# Side-chain swaps in a minibinder against gamma-glutamylcyclotransferase

The target was gamma-glutamylcyclotransferase from Gammaproteobacteria.

Target sequence: MSEAYLFVYGSLRRACAAPSHALIAEHCAFVATAHLNAQLFEIDGYPGAVASDDPRDRVTGELYRIHDEARLFATLDDYEECSARFVQPHEYRRAKRPVTAEDGRLLDAWTYLYNRPTAASRRIVSGDYLDPGPRP

Starting sequence of the 71-residue minibinder: MTLKEYMEKAAERNKQTPEEKKELLKKLPKKTKERIKEIENIKDIVFDGDIVFVLTESGEVFLLKAAGAGQ

Predicted starting complex, target first:
């Protein structure tokens, strides 16, 4: 209860080396590469993860320990347009989900899950945004 | 650091001409283009990789997703 974690699977990852990583860098410390039981989709040039009941479905990401939960989520919820000021339905929702760290630990972490239909979206079969596969 | 300070650093790193900004605007995600249309009295827009900053005449700064962004 006293420790909070964030799981990111897109350009917020430090491995992506994107400027957006700065949004979390001041408020979090990297813990490990981790996996979420979910399917990963390409939406409109950005990824979306959808929770899965199939335990073989994995999304690769990064786990962070949160130092300043209030400041982090004030920024991220607005950036993801899912704070209370945005009209529902939101494209993403922030949810707490179990993730498996690469050392085998199972930890609950906050993550932004895609909240709209994915039937028309291309699945990223690798589960890793950095390995998006060839376009069909 | 504040959003305005992040924007100022991004502007220094990128030094974009108006023509370059026009091309970058075309590449934005649809939702981001629509969000920008809702912002009134825009003074400046600065692109920095996967993010874009929008400054209004009143001094508000909005931080939005650019091409390649994701969570």
């Amino acid at each position: 209860m006293s420790e909070a974690y964030l799981f990111v699977y897109g350009s917020l990852r430090r491995a992506c080396a994107a400027p957006s990583h700065a949004l979390i860098a001041e408020h979090c410390a990297f813990v490990a590469t981790a996996h979420l039981n979910a399917q990963l989709f390409e939406i409109d040039g950005y990824p979306g993860a959808v929770a899965s009941d199939d335990p073989r479905d994995r999304v690769t990401g990064e786990l962070y320990r949160i130092h300043d939960e209030a400041r982090l989520f004030a920024t991220l919820d607005d950036y993801e347009e899912c704070s209370a000021r945005f009209v529902q339905p939101h494209e993403y929702r922030r949810a707490k989900r179990p993730v498996t760290a690469e050392d085998g630990r199972l930890l609950d972490a906050w993550t932004y899950l895609y909240n709209r239909p994915t039937a028309a979206s291309r699945r990223i079969v690798s589960g890793d945004y950095l390995d998006p596969g060839p376009r069909p | 650091m504040t959003l305005k300070e992040y924007m100022e650093k991004a502007a220094e790193r990128n030094k974009q001409t108006p023509e370059e900004k026009k091309e970058l605007l075309k590449k934005l995600p649809k939702k981001t283009k629509e969000r920008i249309k809702e912002i009134e009295n825009i003074k400046d827009i600065v692109f920095d990789g996967d993010i874009v900053f929008v400054l209004t005449e009143s001094g508000e700064v909005f931080l939005l997703k650019a091409a390649g962004a994701g969570q």

All structures and binding effects described here were computed, and none was measured.

## Tyr6Leu and Leu63Ala

With Tyr6Leu and Leu63Ala, predicted affinity improved greatly over the starting design. In the binder's first helix, Tyr6 had hydrogen-bonded to target Glu26, whereas leucine rested on target Ala22, a suitably nonpolar partner. On the third strand, Leu63 had packed against target Leu23 and Tyr79, which alanine only grazed. Binder Ile51 exchanged target Pro19 for Leu23, perhaps because its smaller neighbour made room. Neither swap could be credited alone, and both were carried forward.

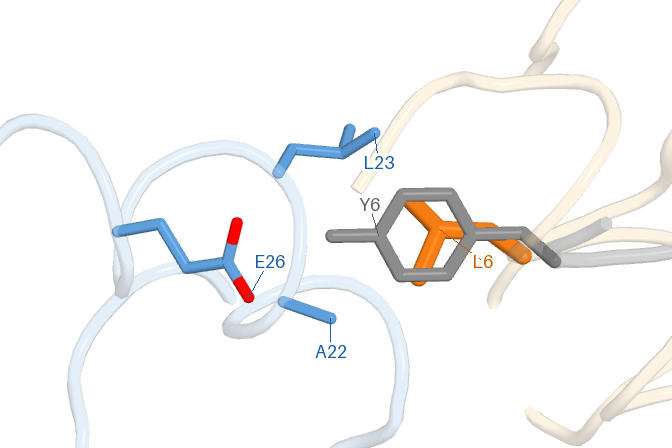
Tyr6Leu beside target Ala22, Leu23 and Glu26, with the old side chain in gray, the new one in orange and target residues in blue. These views use one predicted model apiece and draw its polar contacts as dashes; some don't hold up in repeat predictions, and the text doesn't count them.

## Ala69Asn

When Ala69Asn was introduced, the modelled complex was weaker than that of the best design so far. In the binder's C-terminal loop, a backbone hydrogen bond from Ala69 to target Tyr129 gave way to an asparagine bond to target Tyr79. Although other polar contacts appeared, binder Lys30 and Lys31 lost contact with target Asp44 and Tyr46, respectively, which may have outweighed the gains. Alanine was kept.

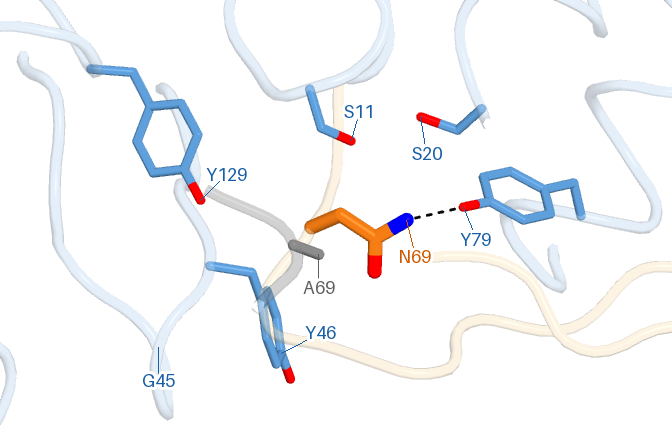
Ala69Asn among target residues including Gly45, Tyr46, Tyr79 and Tyr129.

## Glu34Arg

In the predictions, the Glu34Arg variant seemed to bind more strongly than the best design so far. Glu34, in the binder's third helix, had made no persistent target contact, and the arginine merely came near target Arg116. Because like charges ordinarily repel, the contacts did not explain the gain. The swap was carried forward.

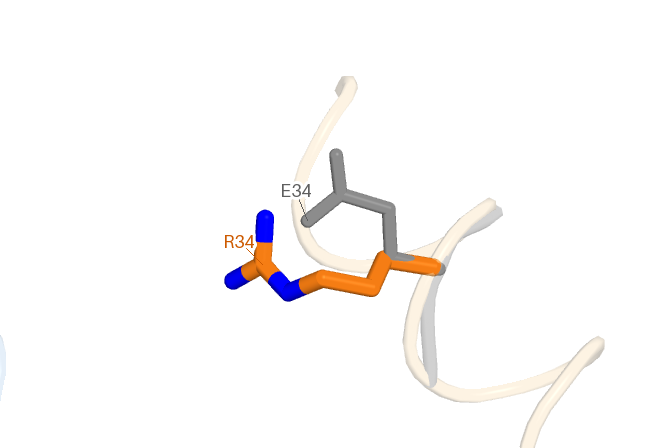
Glu34Arg, with no target residue near enough to be drawn.

## Ala63Val

Ala63Val was predicted to be roughly neutral for binding relative to the best design so far. Valine restored packing from the third strand onto target Leu23 and Tyr79, while binder Ile51 left target Leu23 for Pro19 and Ser20. The two binder side chains appeared to share one nonpolar patch, so that added bulk redistributed contact without improving it. Alanine remained in place.

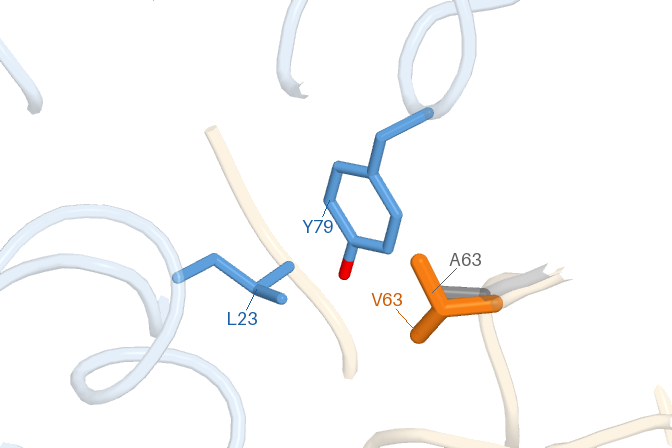
Ala63Val with target Leu23 and Tyr79.

## Glu60Asn

Glu60Asn seemed not to matter for computed binding. Glu60, on the binder's third strand, had formed a salt bridge with target Arg85, and asparagine found no lasting partner. The bridge therefore probably contributed little, as is common when charged groups can be solvated instead. The best design so far kept its glutamate.

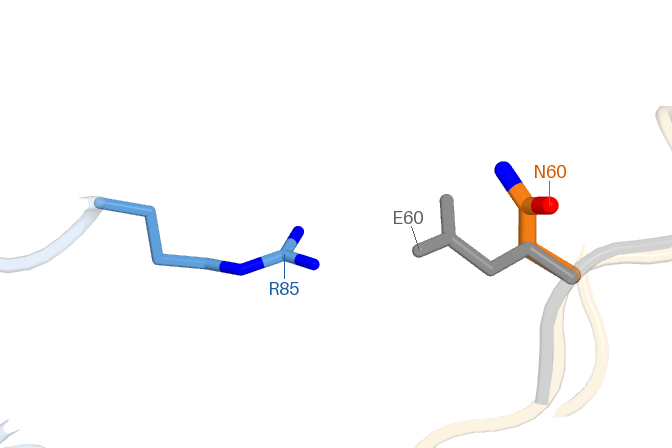
Glu60Asn with target Arg85.

## Glu40Lys and Ala67Gly

In the variant combining Glu40Lys and Ala67Gly, the predicted interaction was strengthened over the best design so far. Neither residue at binder loop position 40 engaged the target steadily, and loop position 67 only brushed target Gly45 before and after. The binder's tail even lost backbone hydrogen bonds to target Tyr9, Ser11 and Gly45. Altered overall charge or the backbone freedom of glycine might have helped, but the contacts offered no explanation. Both swaps were carried forward.

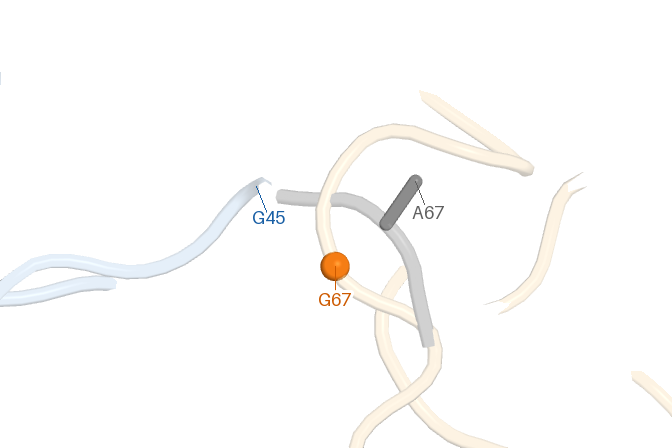
Ala67Gly with target Gly45.

## Asp50Glu and Glu60Gln

With Asp50Glu and Glu60Gln, predicted affinity fell far below that of the best design so far. From a binder loop, Asp50 had nestled against target Ser11, Ala18 and Ser20, hydrogen-bonding to both serines. The longer glutamate held Ser20 but lost Ser11, and the binder shifted, giving up contacts with target Asp44 and Tyr46.

Binder Gln60 lacked the bridge to target Arg85, but asparagine had already shown that loss to be tolerable. Suspicion thus fell mainly on position 50, where the site may fit only the shorter carboxylate. Neither swap was kept.

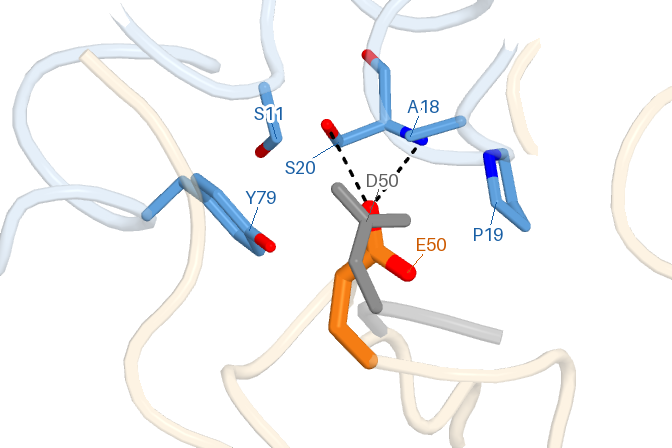
Asp50Glu with target Ser11, Ala18, Pro19, Ser20 and Tyr79.

## Met1Glu and Arg35His

When Met1Glu and Arg35His were introduced into the best design so far, the modelled complex became much weaker. Binder Met1 had made a backbone hydrogen bond to target Glu26, and glutamate lost this bond while placing one negative charge beside another. In the third helix, His35 still touched target Phe86 and escaped arginine's proximity to target Arg85. The binder nevertheless moved, losing contacts with target Asp44 and Tyr46. Repulsion at the N-terminus was a plausible cause, though not an isolated one, and the pair was dropped.

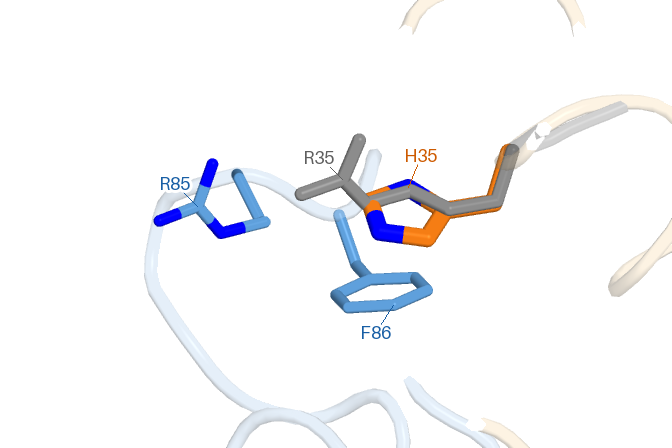
Arg35His with target Arg85 and Phe86, the old binder superimposed on the new pose.

## Leu6Arg and Lys31Pro

The variant with Leu6Arg and Lys31Pro appeared, by computation, to bind far less strongly than the best design so far. It could not be placed reliably on the target, so its contacts were unknown. Previously, binder Leu6 had lain against target Ala22, and binder Lys31 had packed against target Tyr46 while pairing with Glu91. Proline has neither lysine's reach nor its charge and can distort a helix, although the arginine may also have contributed. Both swaps were discarded.

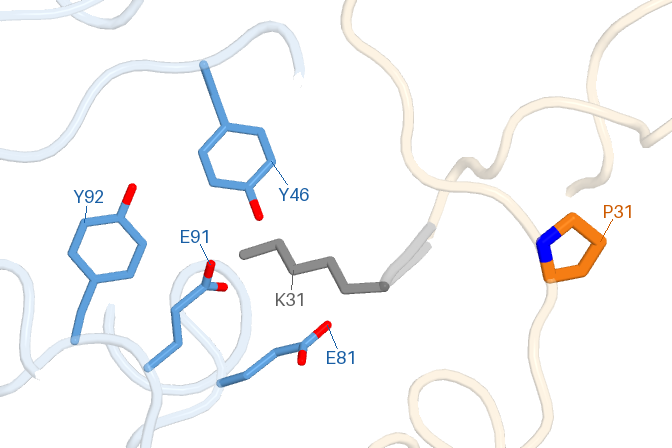
Lys31Pro with target Tyr46, Glu81, Glu91 and Tyr92, the variant superimposed on the earlier design's pose.

## Lys65Glu

Lys65Glu was predicted to be highly detrimental to binding relative to the best design so far. On the binder's third strand, Lys65 had lain against target Tyr46 and Tyr79 and formed a salt bridge with target Glu80. Glutamate still touched Tyr46 and hydrogen-bonded to Tyr79, but the bridge was gone. This single swap suggested that the site favored lysine's combination of a hydrocarbon stem for the rings and a positive tip for the acid. Lysine was retained.

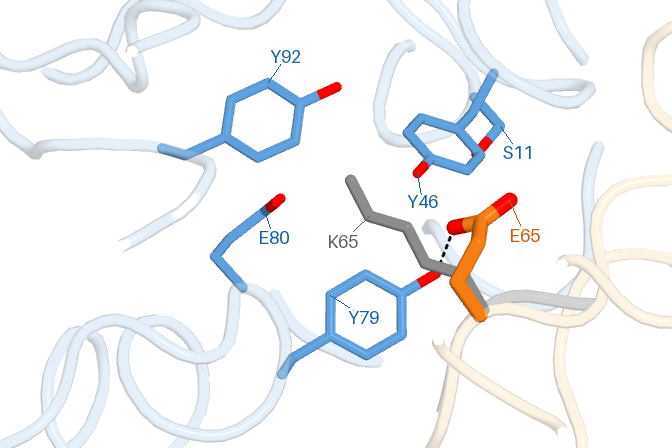
Lys65Glu with target Ser11, Tyr46, Tyr79, Glu80 and Tyr92.

## Lys30Leu

Lys30Leu seemed to hurt computed binding. This third-helix position kept its backbone hydrogen bond to target Asp44, and binder Pro29 gained contact with the same residue, so no lost contact accounted for the decline. A nonpolar side chain may simply have suited these acidic surroundings less well. The best design so far was unchanged.

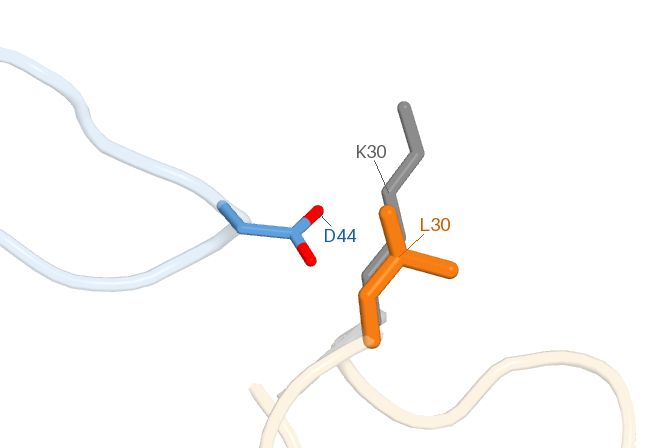
Lys30Leu with target Asp44.

## Leu6Arg and Gly67Ala

In the variant carrying Leu6Arg and Gly67Ala, the predicted interaction was greatly weakened compared with the best design so far. Binder Arg6 maintained packing against target Ala22, bonded to its backbone and added a salt bridge with target Glu26. Binder Ala67 had no persistent contact, although the tail gained backbone bonds to target Tyr9, Gly10 and Ser11.

Meanwhile, binder Asp50, Ile51 and Lys65 lost packing against target Ala18, Tyr79 and Tyr46, respectively. New polar bonds apparently could not compensate for this looser fit. The effects of the two swaps were not separable, and neither was kept.

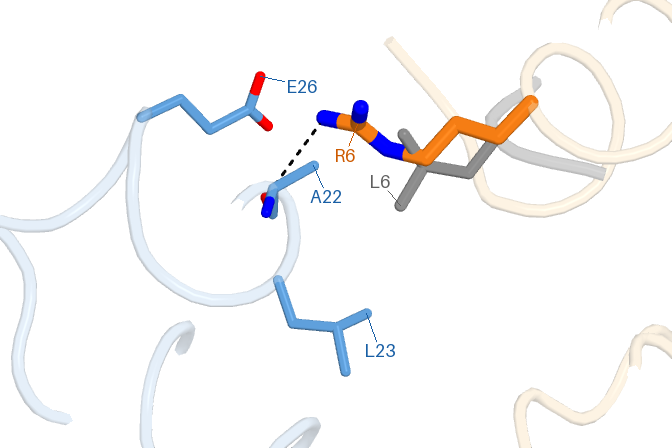
Leu6Arg with target Ala22, Leu23 and Glu26.

## Ile51Ala and Ala63Gly

With Ile51Ala and Ala63Gly, predicted affinity diminished sharply versus the best design so far. Ile51, on the binder's second strand, had covered target Ser20, Leu23 and Tyr79, while binder Ala63 lightly touched the last two. The smaller replacements only skimmed Tyr79, and the binder repositioned, its N-terminus meeting target His27 and Thr75. Trimming both residues probably left too little nonpolar surface to cover the patch. The variant was set aside.

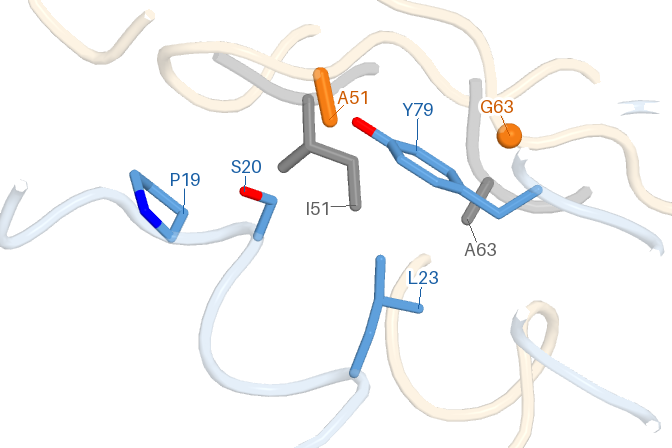
Ile51Ala and Ala63Gly with target Pro19, Ser20, Leu23 and Tyr79.

## Met1Gly and Gly49Trp

When Met1Gly and Gly49Trp were introduced, the modelled complex was about as tight as that of the best design so far. Binder Gly1 preserved the backbone bond to target Glu26, which needs no side chain. Binder loop residue Gly49 had scarcely reached target Pro19, whereas tryptophan spread over Ala17, Ala18 and Pro19. This extra packing may have been offset by the loss of a backbone bond between binder Gly68 and target Gly45. Neither swap was adopted.

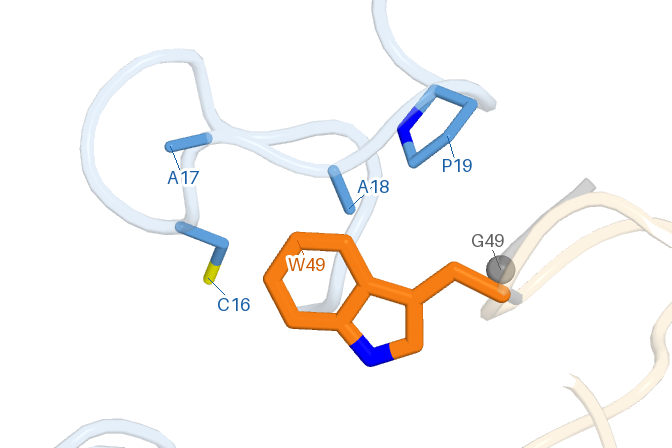
Gly49Trp with target Cys16, Ala17, Ala18 and Pro19.

## Arg35Asp and Glu60Ala

In the predictions, the variant with Arg35Asp and Glu60Ala seemed to bind much less strongly than the best design so far. Binder Arg35 had leaned on target Phe86, but the short aspartate lost that contact and sat near the like-charged target Glu81. The binder shifted and shed contacts with target Asp44 and Tyr46. Binder Ala60 gave up the apparently dispensable bridge to target Arg85, making position 35 the likelier cause. Both swaps were rejected.

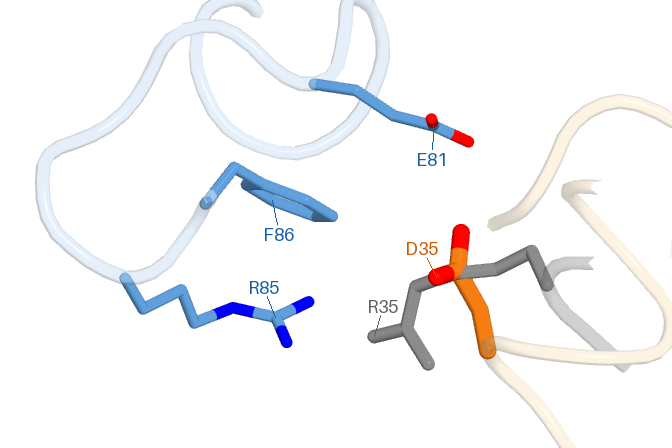
Arg35Asp with target Glu81, Arg85 and Phe86.

## Leu6Ala and Gln71Arg

Together, Leu6Ala and Gln71Arg were predicted to be strongly detrimental relative to the best design so far. Alanine lost leucine's packing against target Ala22, while the binder's last residue had no stable partner as either glutamine or arginine. Binder Asp50 also lost target Ala18, and binder Gly68 its bond to target Gly45. A loosened first helix was a reasonable inference, but an effect of the arginine could not be excluded. Neither swap was carried forward.

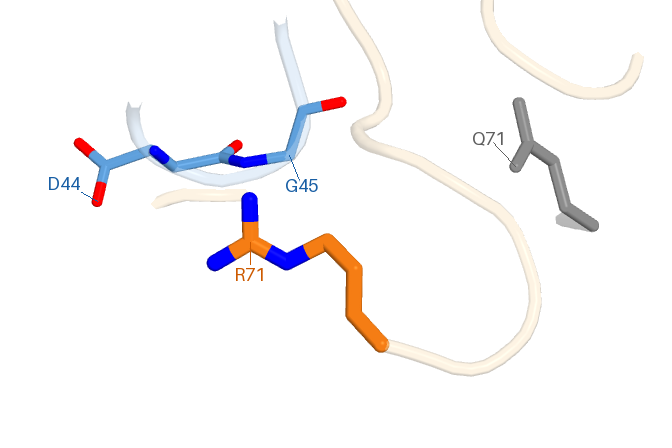
Gln71Arg with target Asp44 and Gly45, the old binder superimposed on the new pose.

## Met1Leu and Lys30Arg

Met1Leu with Lys30Arg seemed to impair computed binding. Both binder positions kept their backbone hydrogen bonds, Leu1 adding packing against target Glu26 and Arg30 a salt bridge with target Asp44. The tail also gained backbone bonds, so the contacts left the decline unexplained. The best design so far stood.

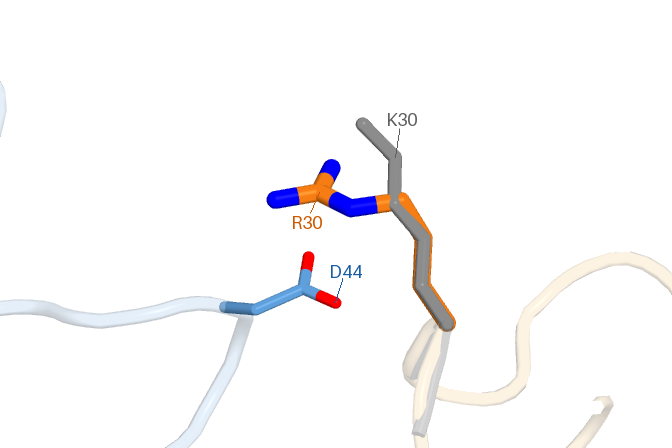
Lys30Arg with target Asp44.

## The design with Tyr6Leu, Glu34Arg, Glu40Lys, Leu63Ala and Ala67Gly

The best design overall carried these five swaps. It was predicted to bind far better than the starting design, and its interface was modelled with confidence.

Final sequence: MTLKELMEKAAERNKQTPEEKKELLKKLPKKTKRRIKEIKNIKDIVFDGDIVFVLTESGEVFALKAGGAGQ

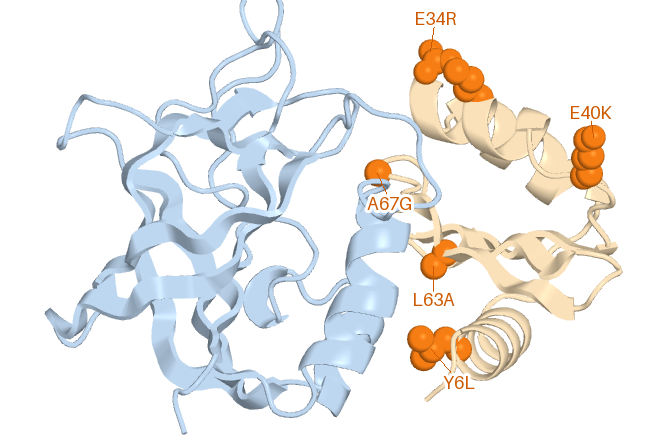
The final complex, with the target in pale blue, the binder in pale orange and side chains that differ from the start as orange spheres.

## What the predictions favored

The interface appeared to rest chiefly on three binder residues. The predictions favored a short carboxylate, Asp50, for target Ser11 and Ser20; a substantial nonpolar side chain, Ile51, for target Leu23 and Tyr79; and a long cation, Lys65, for target Tyr46, Tyr79 and Glu80. Of these, only Lys65 was tested alone. Beside Ile51, alanine or valine sufficed at position 63.

Around this centre, the favored binder had leucine at 6 against target Ala22, lysine at 30 beside target Asp44, lysine at 31 against target Tyr46 and Glu91, and arginine at 35 on target Phe86. Binder Arg34, and Lys40 together with Gly67, were also preferred, for reasons the contacts did not reveal.

The predictions argued against an acid at binder position 65, leucine at 30 and asparagine at 69. Less directly, paired swaps argued against acids at 1 and 35, a longer acid at 50, proline at 31, arginine or alanine at 6, and shrinking 51 and 63 together. Additional hydrogen bonds and salt bridges were an unreliable guide to predicted affinity, and most large losses coincided with disrupted packing against target Tyr46 or Tyr79.